The target was 50S ribosomal protein L17.

Target sequence: MRHRRKGSRLNRKSNQLKALLRNLVTSLVLNDSIITTEAKVKTLIPVFDRLVLKGRKQEKREAIRDVKKVLFGEVAQRKFIEEIVPALEGRTSGFTTRTKIGFRDGDNAPIYKISILTEGVFSNQNPEVKSEKSEKIEA

Starting minibinder sequence: PSLFQRRMALQMALQPRVARLERLIRRAEAAGDERLARILRRMARRTIRMILRLEDPGLDADDEDEEEQQ

Backbone model:
Amino acid sequence: MRHRRKGSRLNRKSNQLKALLRNLVTSLVLNDSIITTEAKVKTLIPVFDRLVLKGRKQEKREAIRDVKKVLFGEVAQRKFIEEIVPALEGRTSGFTTRTKIGFRDGDNAPIYKISILTEGVFSNQNPEVKSEKSEKIEA
Amino acid sequence: PSLFQRRMALQMALQPRVARLERLIRRAEAAGDERLARILRRMARRTIRMILRLEDPGLDADDEDEEEQQ
């Protein structure tokens, strides 16, 4: 038995994971950067990239409707459409950067800070120096 | 609200705390106040650890059969 007879509950875990990713994307929009594990960063990047493309729709009402499906709260939705999407103008991909900041002590999960690539106060490092800044995360 | 939803809400509330602490750390470093900077870095690391535990319930989700009734 490869699934231990829990295949019918796969949608429940998937829904919880979708909700978690929506929370992470919302936090990323509100704070311009968030901290999470590598596994979540990998799934978050395409979600955010797709969201940027939805926010670029010429009809603002439709863009807002699509963004509301992902982002929780009007504050995040407004900031995303009015501030973040325009700040990313000219980019076709690579709207975020990530920096490894260490490992979680319990299971050694790689921990990353993912940031939106905007100019000025929103962007901290865009040149892709590829140097990792490893910082121990201690209890 | 379910236990899962409450964990997500708490995790979302902690992310802006980290962002705020990082700004305060930058100020303390710019002011040369290394003692304050170390205290703030410790607070930030502890907050990050809580975030990671809340947003990664998958480690606990393998045992979610007990909480299925939530």

All structures and binding effects described here were predicted by computation, and none was measured.

Round 1 made the binder substitutions Met8→Gln in helix 1 and Arg45→His in helix 2. Predicted binding was about the same as for the parent sequence, meaning the best design so far, and neither was kept. Gln8 lay against target Asn23 as methionine had, suggesting that a polar side chain of similar length could fill this space. Position 45 made no lasting target contact with either residue.

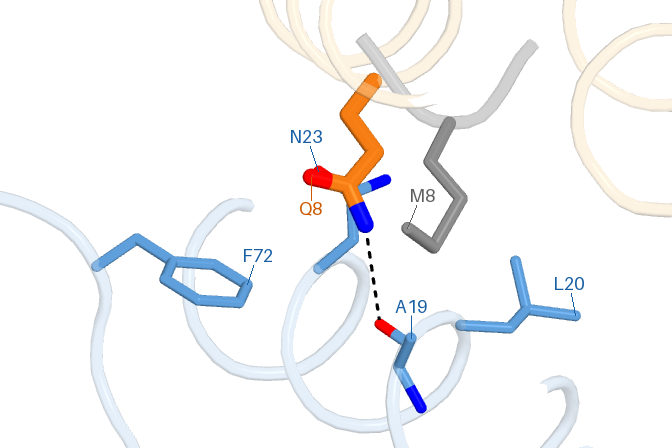
Met8→Gln near target Ala19, Leu20, Asn23 and Phe72, with the old side chain in gray, the new one in orange and target residues in blue. Only one of the repeated predictions is pictured each time, with dashes for its possible hydrogen bonds; some don't hold up in repeat predictions, and the text doesn't count them.

Round 2 combined Leu52→Arg and Glu55→Pro in helix 2, and the predicted effect was neutral. Leu52 had rested against target Thr36, Arg104 and Ile111. Arginine kept the Ile111 contact, hydrogen-bonded to the backbone of target Phe103 and formed a salt bridge with target Asp105. Proline gave up the glutamate's contacts with target Leu20, Leu24 and Lys40 and its hydrogen bond to Thr36. Gains and losses may have cancelled, and the parent sequence was retained.

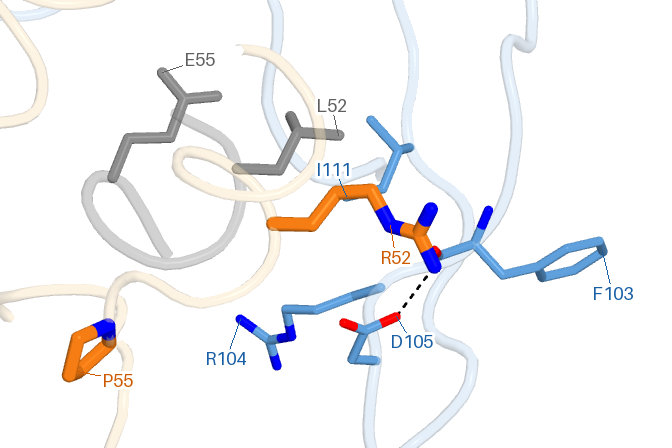
Leu52→Arg and Glu55→Pro with target Phe103, Arg104, Asp105 and Ile111, the old binder overlaid on the new pose.

In round 3, Glu55→Tyr left the modelled interaction about as strong as before and was not adopted. The tyrosine lay against target Thr36 and Thr37 and hydrogen-bonded to the backbone of Ile35, while a shift in pose brought binder Phe4 onto target Leu20. These contacts apparently made up for those of the glutamate.

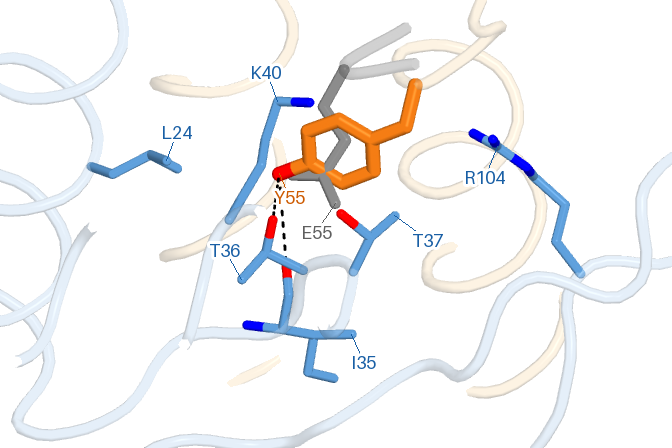
Glu55→Tyr among target Leu24, Ile35, Thr36, Thr37, Lys40 and Arg104.

Round 4 introduced Gln11→Asp and Glu22→Asp in helix 1, and predicted binding was stronger. The binder shifted, but position 11 still only grazed target Asn23 and Leu24, and the shorter acid at position 22 preserved the salt bridge with target Lys113. The contacts therefore did not explain the gain, and neither substitution was tested alone. Both entered the parent sequence.

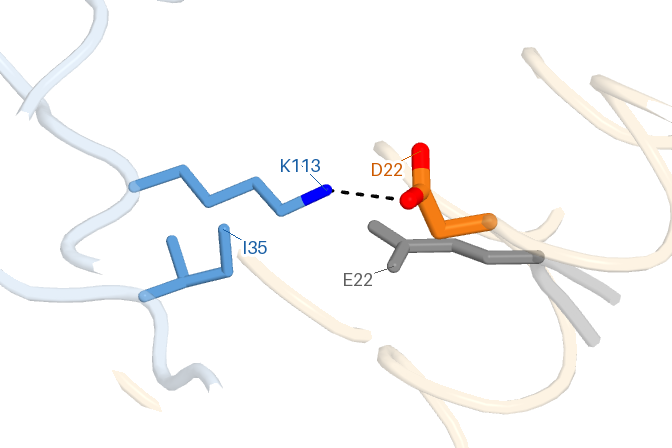
Glu22→Asp beside target Ile35 and Lys113.

Round 5 tested Leu59→Ile in helix 2, with no appreciable change in expected affinity. Leucine had only brushed target Arg104 and Asp107, and its β-branched isomer made no persistent contact, so there was probably little to lose in this pose. Leu59 stayed.

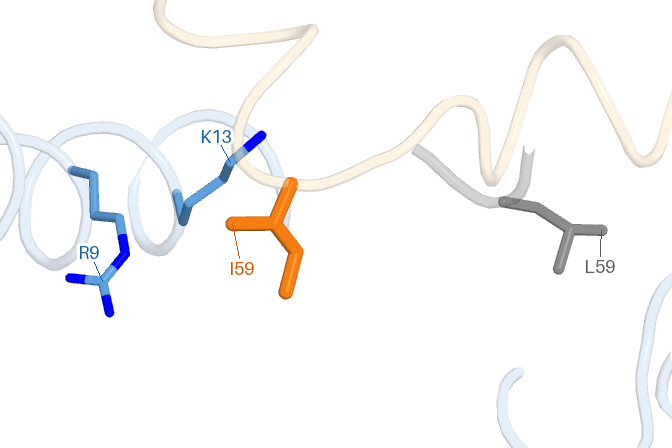
Leu59→Ile with target Arg9 and Lys13, the old binder superimposed on the new pose.

Round 6 paired Glu55→Lys with Leu59→Arg, and the modelled interaction got weaker. Lys55 lost the hydrogen bond to target Thr36 and settled against Thr37 and Arg104, close to the positive charges of target Lys40 and Arg104. Arg59 found no stable partner, and binder Asp56 no longer rested against target Arg104. Repulsion from this basic patch was a plausible cause, although the two substitutions were not separated. Both were discarded.

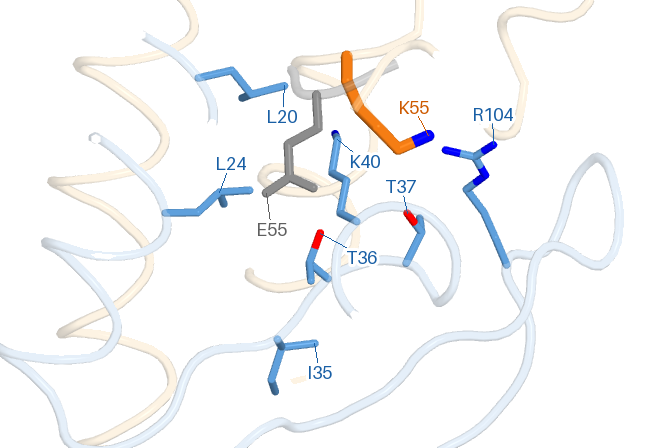
Glu55→Lys among target residues including Thr36, Thr37, Lys40 and Arg104.

In round 7, Phe4→Ser near the start of helix 1 accompanied Glu55→Pro. Predicted binding was far weaker, and the parent sequence stood. The phenyl ring had covered target Gln16 and Ala19, and the glutamate had engaged target Leu20, Thr36 and Lys40. Neither replacement held a contact, and the binder adopted a different pose. Because Pro55 had been tolerated alongside Arg52, the decline may have reflected the missing ring, the lack of compensating arginine contacts, or both.

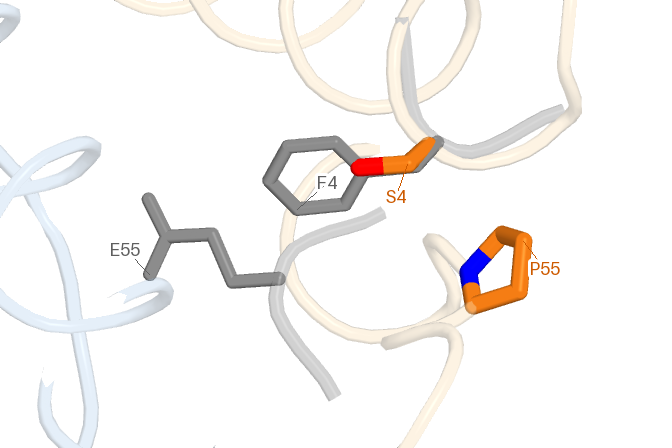
Phe4→Ser and Glu55→Pro, with the old binder overlaid on the new pose and no target residue near enough to draw.

Round 8 combined Phe4→Ser with Gln15→Asn, and the predicted effect was strongly negative. In the parent sequence, Gln15 reached from helix 1 to target Ser27 and Ile34 and hydrogen-bonded to the backbone of Ile35, in a strand. The variant could not be placed reliably on the target, so its contacts were unknown. Asparagine, one methylene shorter, may have fallen short of that backbone, compounding the loss of the ring. Neither substitution was kept.

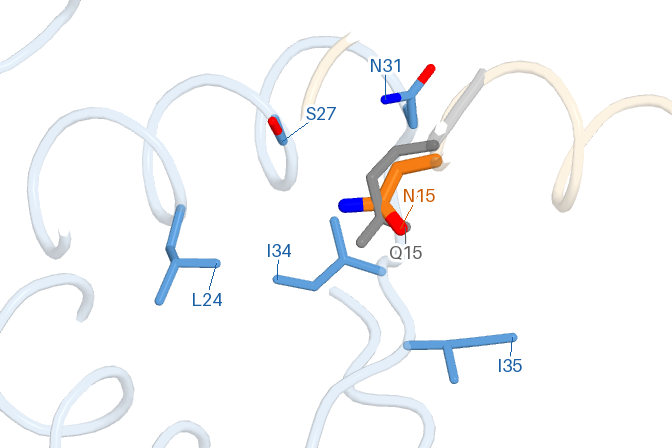
Gln15→Asn with target Leu24, Ser27, Asn31, Ile34 and Ile35.

Round 9 made the single substitution Phe4→Val, which was expected to reduce affinity and was dropped. Valine still touched target Gln16 but no longer reached Ala19. This suggested that hydrophobic character alone was insufficient, and that position 4 needed enough bulk to span neighbouring turns of the target helix.

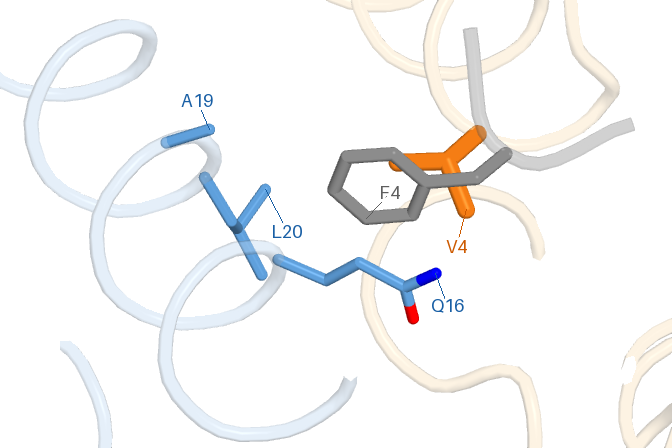
Phe4→Val beside target Gln16, Ala19 and Leu20.

Round 10 brought Met12→Gln in helix 1 together with Ile48→Tyr in helix 2, and predicted binding was weaker. Gln12 retained the methionine's contact with target Asn23 but lost Thr26. Tyr48 kept the isoleucine's contact with target Ile35 and extended to Ile101 and Ile111. The loss of nonpolar contact at position 12 may have outweighed these additions, or the larger ring may have displaced the binder unfavourably. The parent sequence was unchanged.

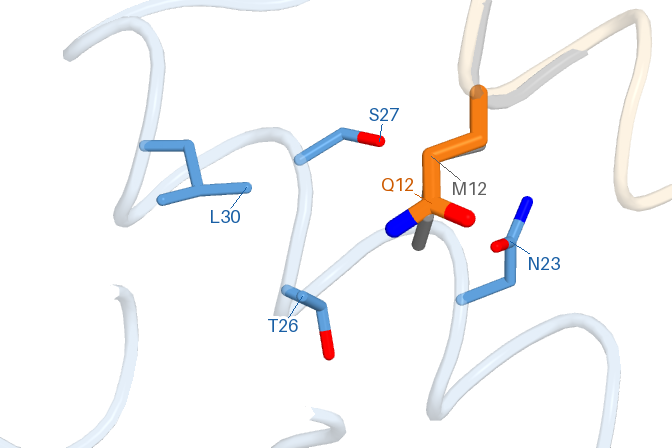
Met12→Gln with target Asn23, Thr26, Ser27 and Leu30.

With Met8→Thr and Gln15→Gly in round 11, the modelled interaction became much weaker, and the pair was rejected. Met8 had lain against target Leu20 and Asn23, with a backbone hydrogen bond to the latter. No dependable arrangement of the new complex emerged. Glycine necessarily removed the side chain that had bonded to target Ile35, and both glycine and threonine are poorer helix formers than the residues they replaced. Lost contacts and a less stable helix 1 could each have contributed.

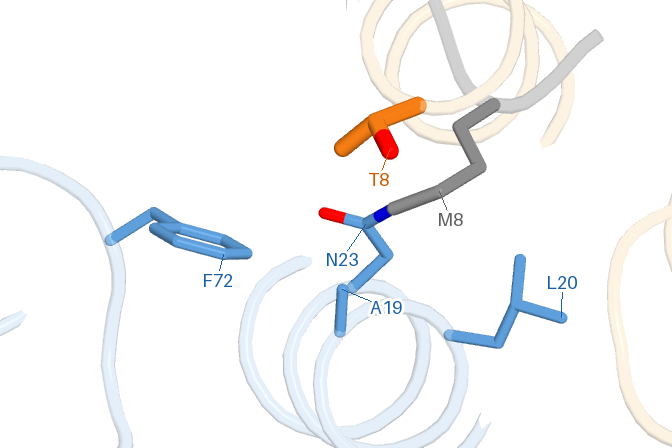
Met8→Thr near target Ala19, Leu20, Asn23 and Phe72.

Round 12 tested Pro16→Ala within helix 1, and the predicted effect was positive. Proline had sat against target Asn31. Alanine only skimmed that residue, but the pose shifted and binder Ala19 took up the contact. Alanine also restores a backbone amide hydrogen that proline lacks, so a more regular helix may have seated better on the target. Ala16 was carried forward.

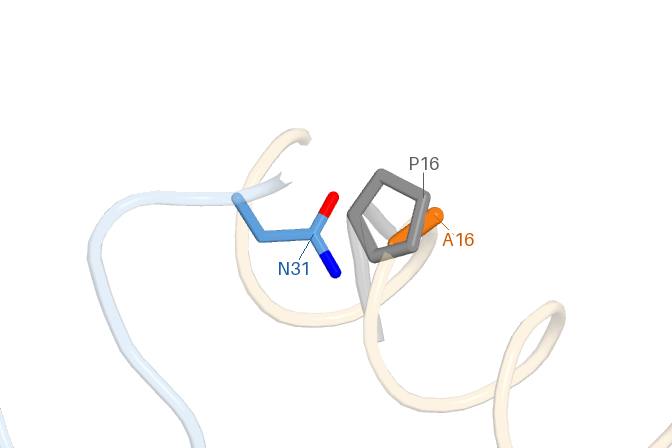
Pro16→Ala next to target Asn31.

Round 13 introduced Asp56→Gln and Gly58→Ala in helix 2, leaving predicted binding essentially level. Asp56 had formed salt bridges with target Lys40 and Arg104, whereas the neutral glutamine simply leaned on Arg104. Position 58 had no regular partner before or after. Either the salt bridges contributed little on balance or the helix-favouring alanine offset their loss. The pair was not retained.

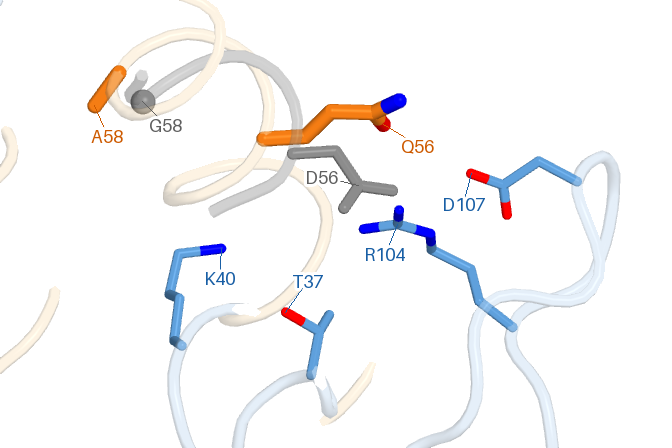
Asp56→Gln and Gly58→Ala with target Thr37, Lys40, Arg104 and Asp107.

In round 14, Met12→Glu and Glu55→Asn were together expected to reduce affinity. Glu12 traded the methionine's close fit against target Asn23 and Thr26 for glancing contacts with Asn23, Ser27 and Leu30. Asn55 kept a backbone hydrogen bond to target Lys40 but lost the packing against Leu24 and Lys40 and the hydrogen bond to Thr36. Both helices thus gave up contacts, and either loss could have been responsible. The parent sequence remained in place.

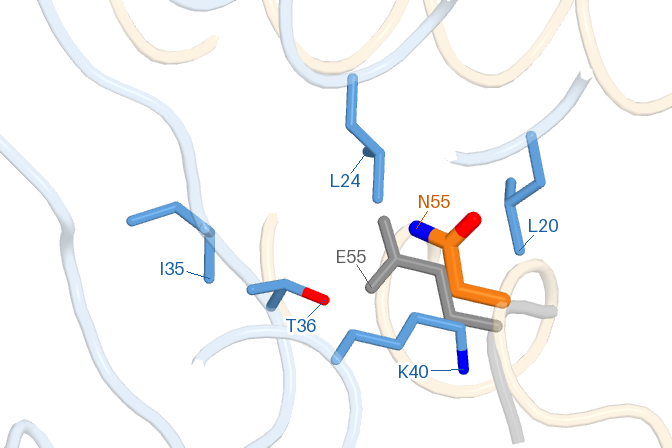
Glu55→Asn among target Leu20, Leu24, Ile35, Thr36 and Lys40.

Round 15 paired Arg26→Lys in helix 1 with Ile51→Pro in helix 2. Predicted binding was far weaker, and both were set aside. Arg26 had been near the like charge of target Lys113, and Ile51 had made only marginal contact with target Ile35. The variant's position on the target could not be established. Since lysine conserved the charge, disruption of helix 2 by proline, next to the interface residue Leu52, seemed the likelier cause, though it was not isolated.

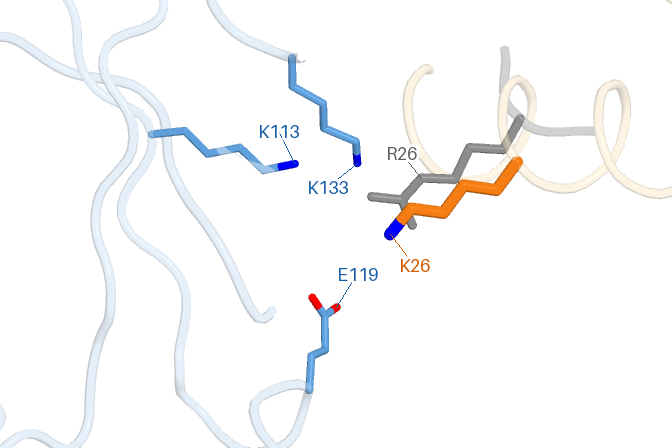
Arg26→Lys with target Lys113, Glu119 and Lys133.

Round 16 made Arg7→Tyr in helix 1 and Leu54→Val in helix 2, and the modelled interaction got stronger. The pose shifted, but neither position engaged the target consistently before or after, leaving the gain unexplained by contacts. Both substitutions joined the parent sequence.

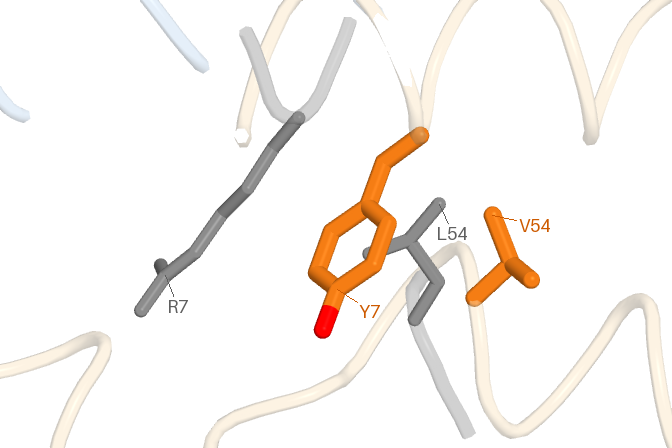
Arg7→Tyr and Leu54→Val, with no target residue close enough to show.

Round 17 combined Pro57→Lys and Gly58→Ala in helix 2, a pair that was expected to enhance affinity and was kept. Lys57, like the proline, had no lasting target contact, and Ala58 only grazed target Gln16. Elsewhere, as the pose shifted, binder Glu55 gained a salt bridge with target Lys40, binder Leu59 settled against target Leu17, and binder Ala61 formed a backbone hydrogen bond with target Gln16. Replacing a proline-glycine pair with better helix formers may have ordered the end of helix 2 and positioned these neighbours.

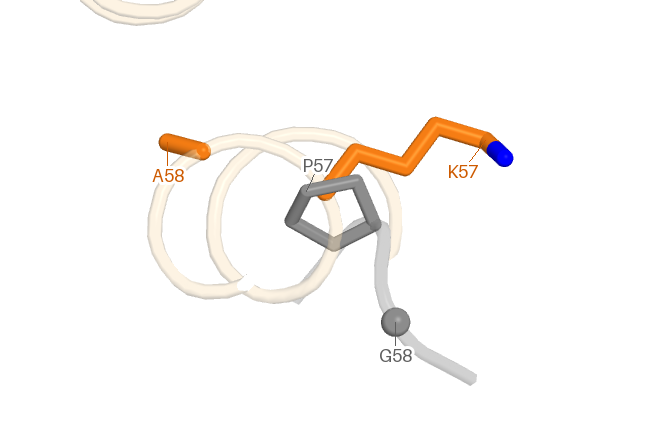
Pro57→Lys and Gly58→Ala, with the old binder superimposed on the new pose and no target residue within drawing range.

The design from round 17 was the best overall, with a confidently modelled interface and far stronger predicted binding than the starting minibinder. It carried Arg7→Tyr, Gln11→Asp, Pro16→Ala, Glu22→Asp, Leu54→Val, Pro57→Lys and Gly58→Ala.

Final sequence: PSLFQRYMALDMALQARVARLDRLIRRAEAAGDERLARILRRMARRTIRMILRVEDKALDADDEDEEEQQ

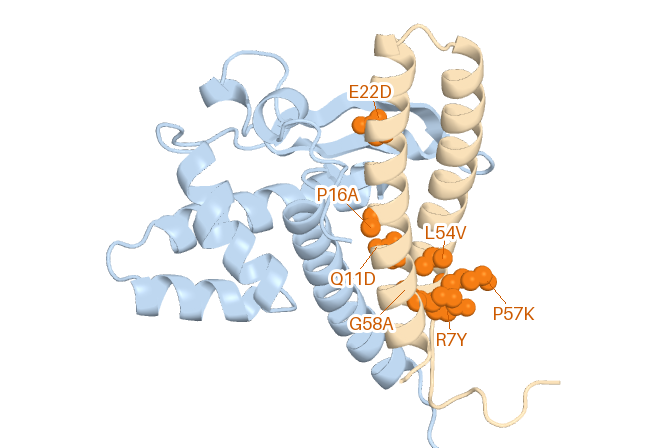
The whole final complex, with the target in pale blue, the binder in pale orange and side chains that differ from the start as orange spheres.

On binder helix 1, the predictions favoured large or long side chains facing the target helix: Phe4 against target Gln16 and Ala19, Met8 against Ala19 and Asn23, and Met12 against Thr26. The case for bulk was most direct at position 4, while position 8 also tolerated glutamine. Facing the target strands, the preferred design used Gln15 to hydrogen-bond to the backbone of target Ile35, nonpolar Val18 and Ile48 to cover that residue, and Leu52 to meet target Thr36, Arg104 and Ile111.

Around these contacts, acidic binder residues matched basic target residues: Asp22 with Lys113, Glu55 with Lys40, Asp56 with Arg104, Asp60 with Lys13 and Asp62 with Arg12. Not every acid appeared essential, since variants with Tyr55 or Gln56 held level. The predictions disfavoured a small residue at position 4 and, on evidence from paired substitutions only, shorter residues at 15, polar residues at 12, a positive charge at 55 and proline at 51. Overall, they favoured keeping the main contact side chains while replacing proline at 16 and the proline-glycine pair at 57 and 58 with residues suited to a helix.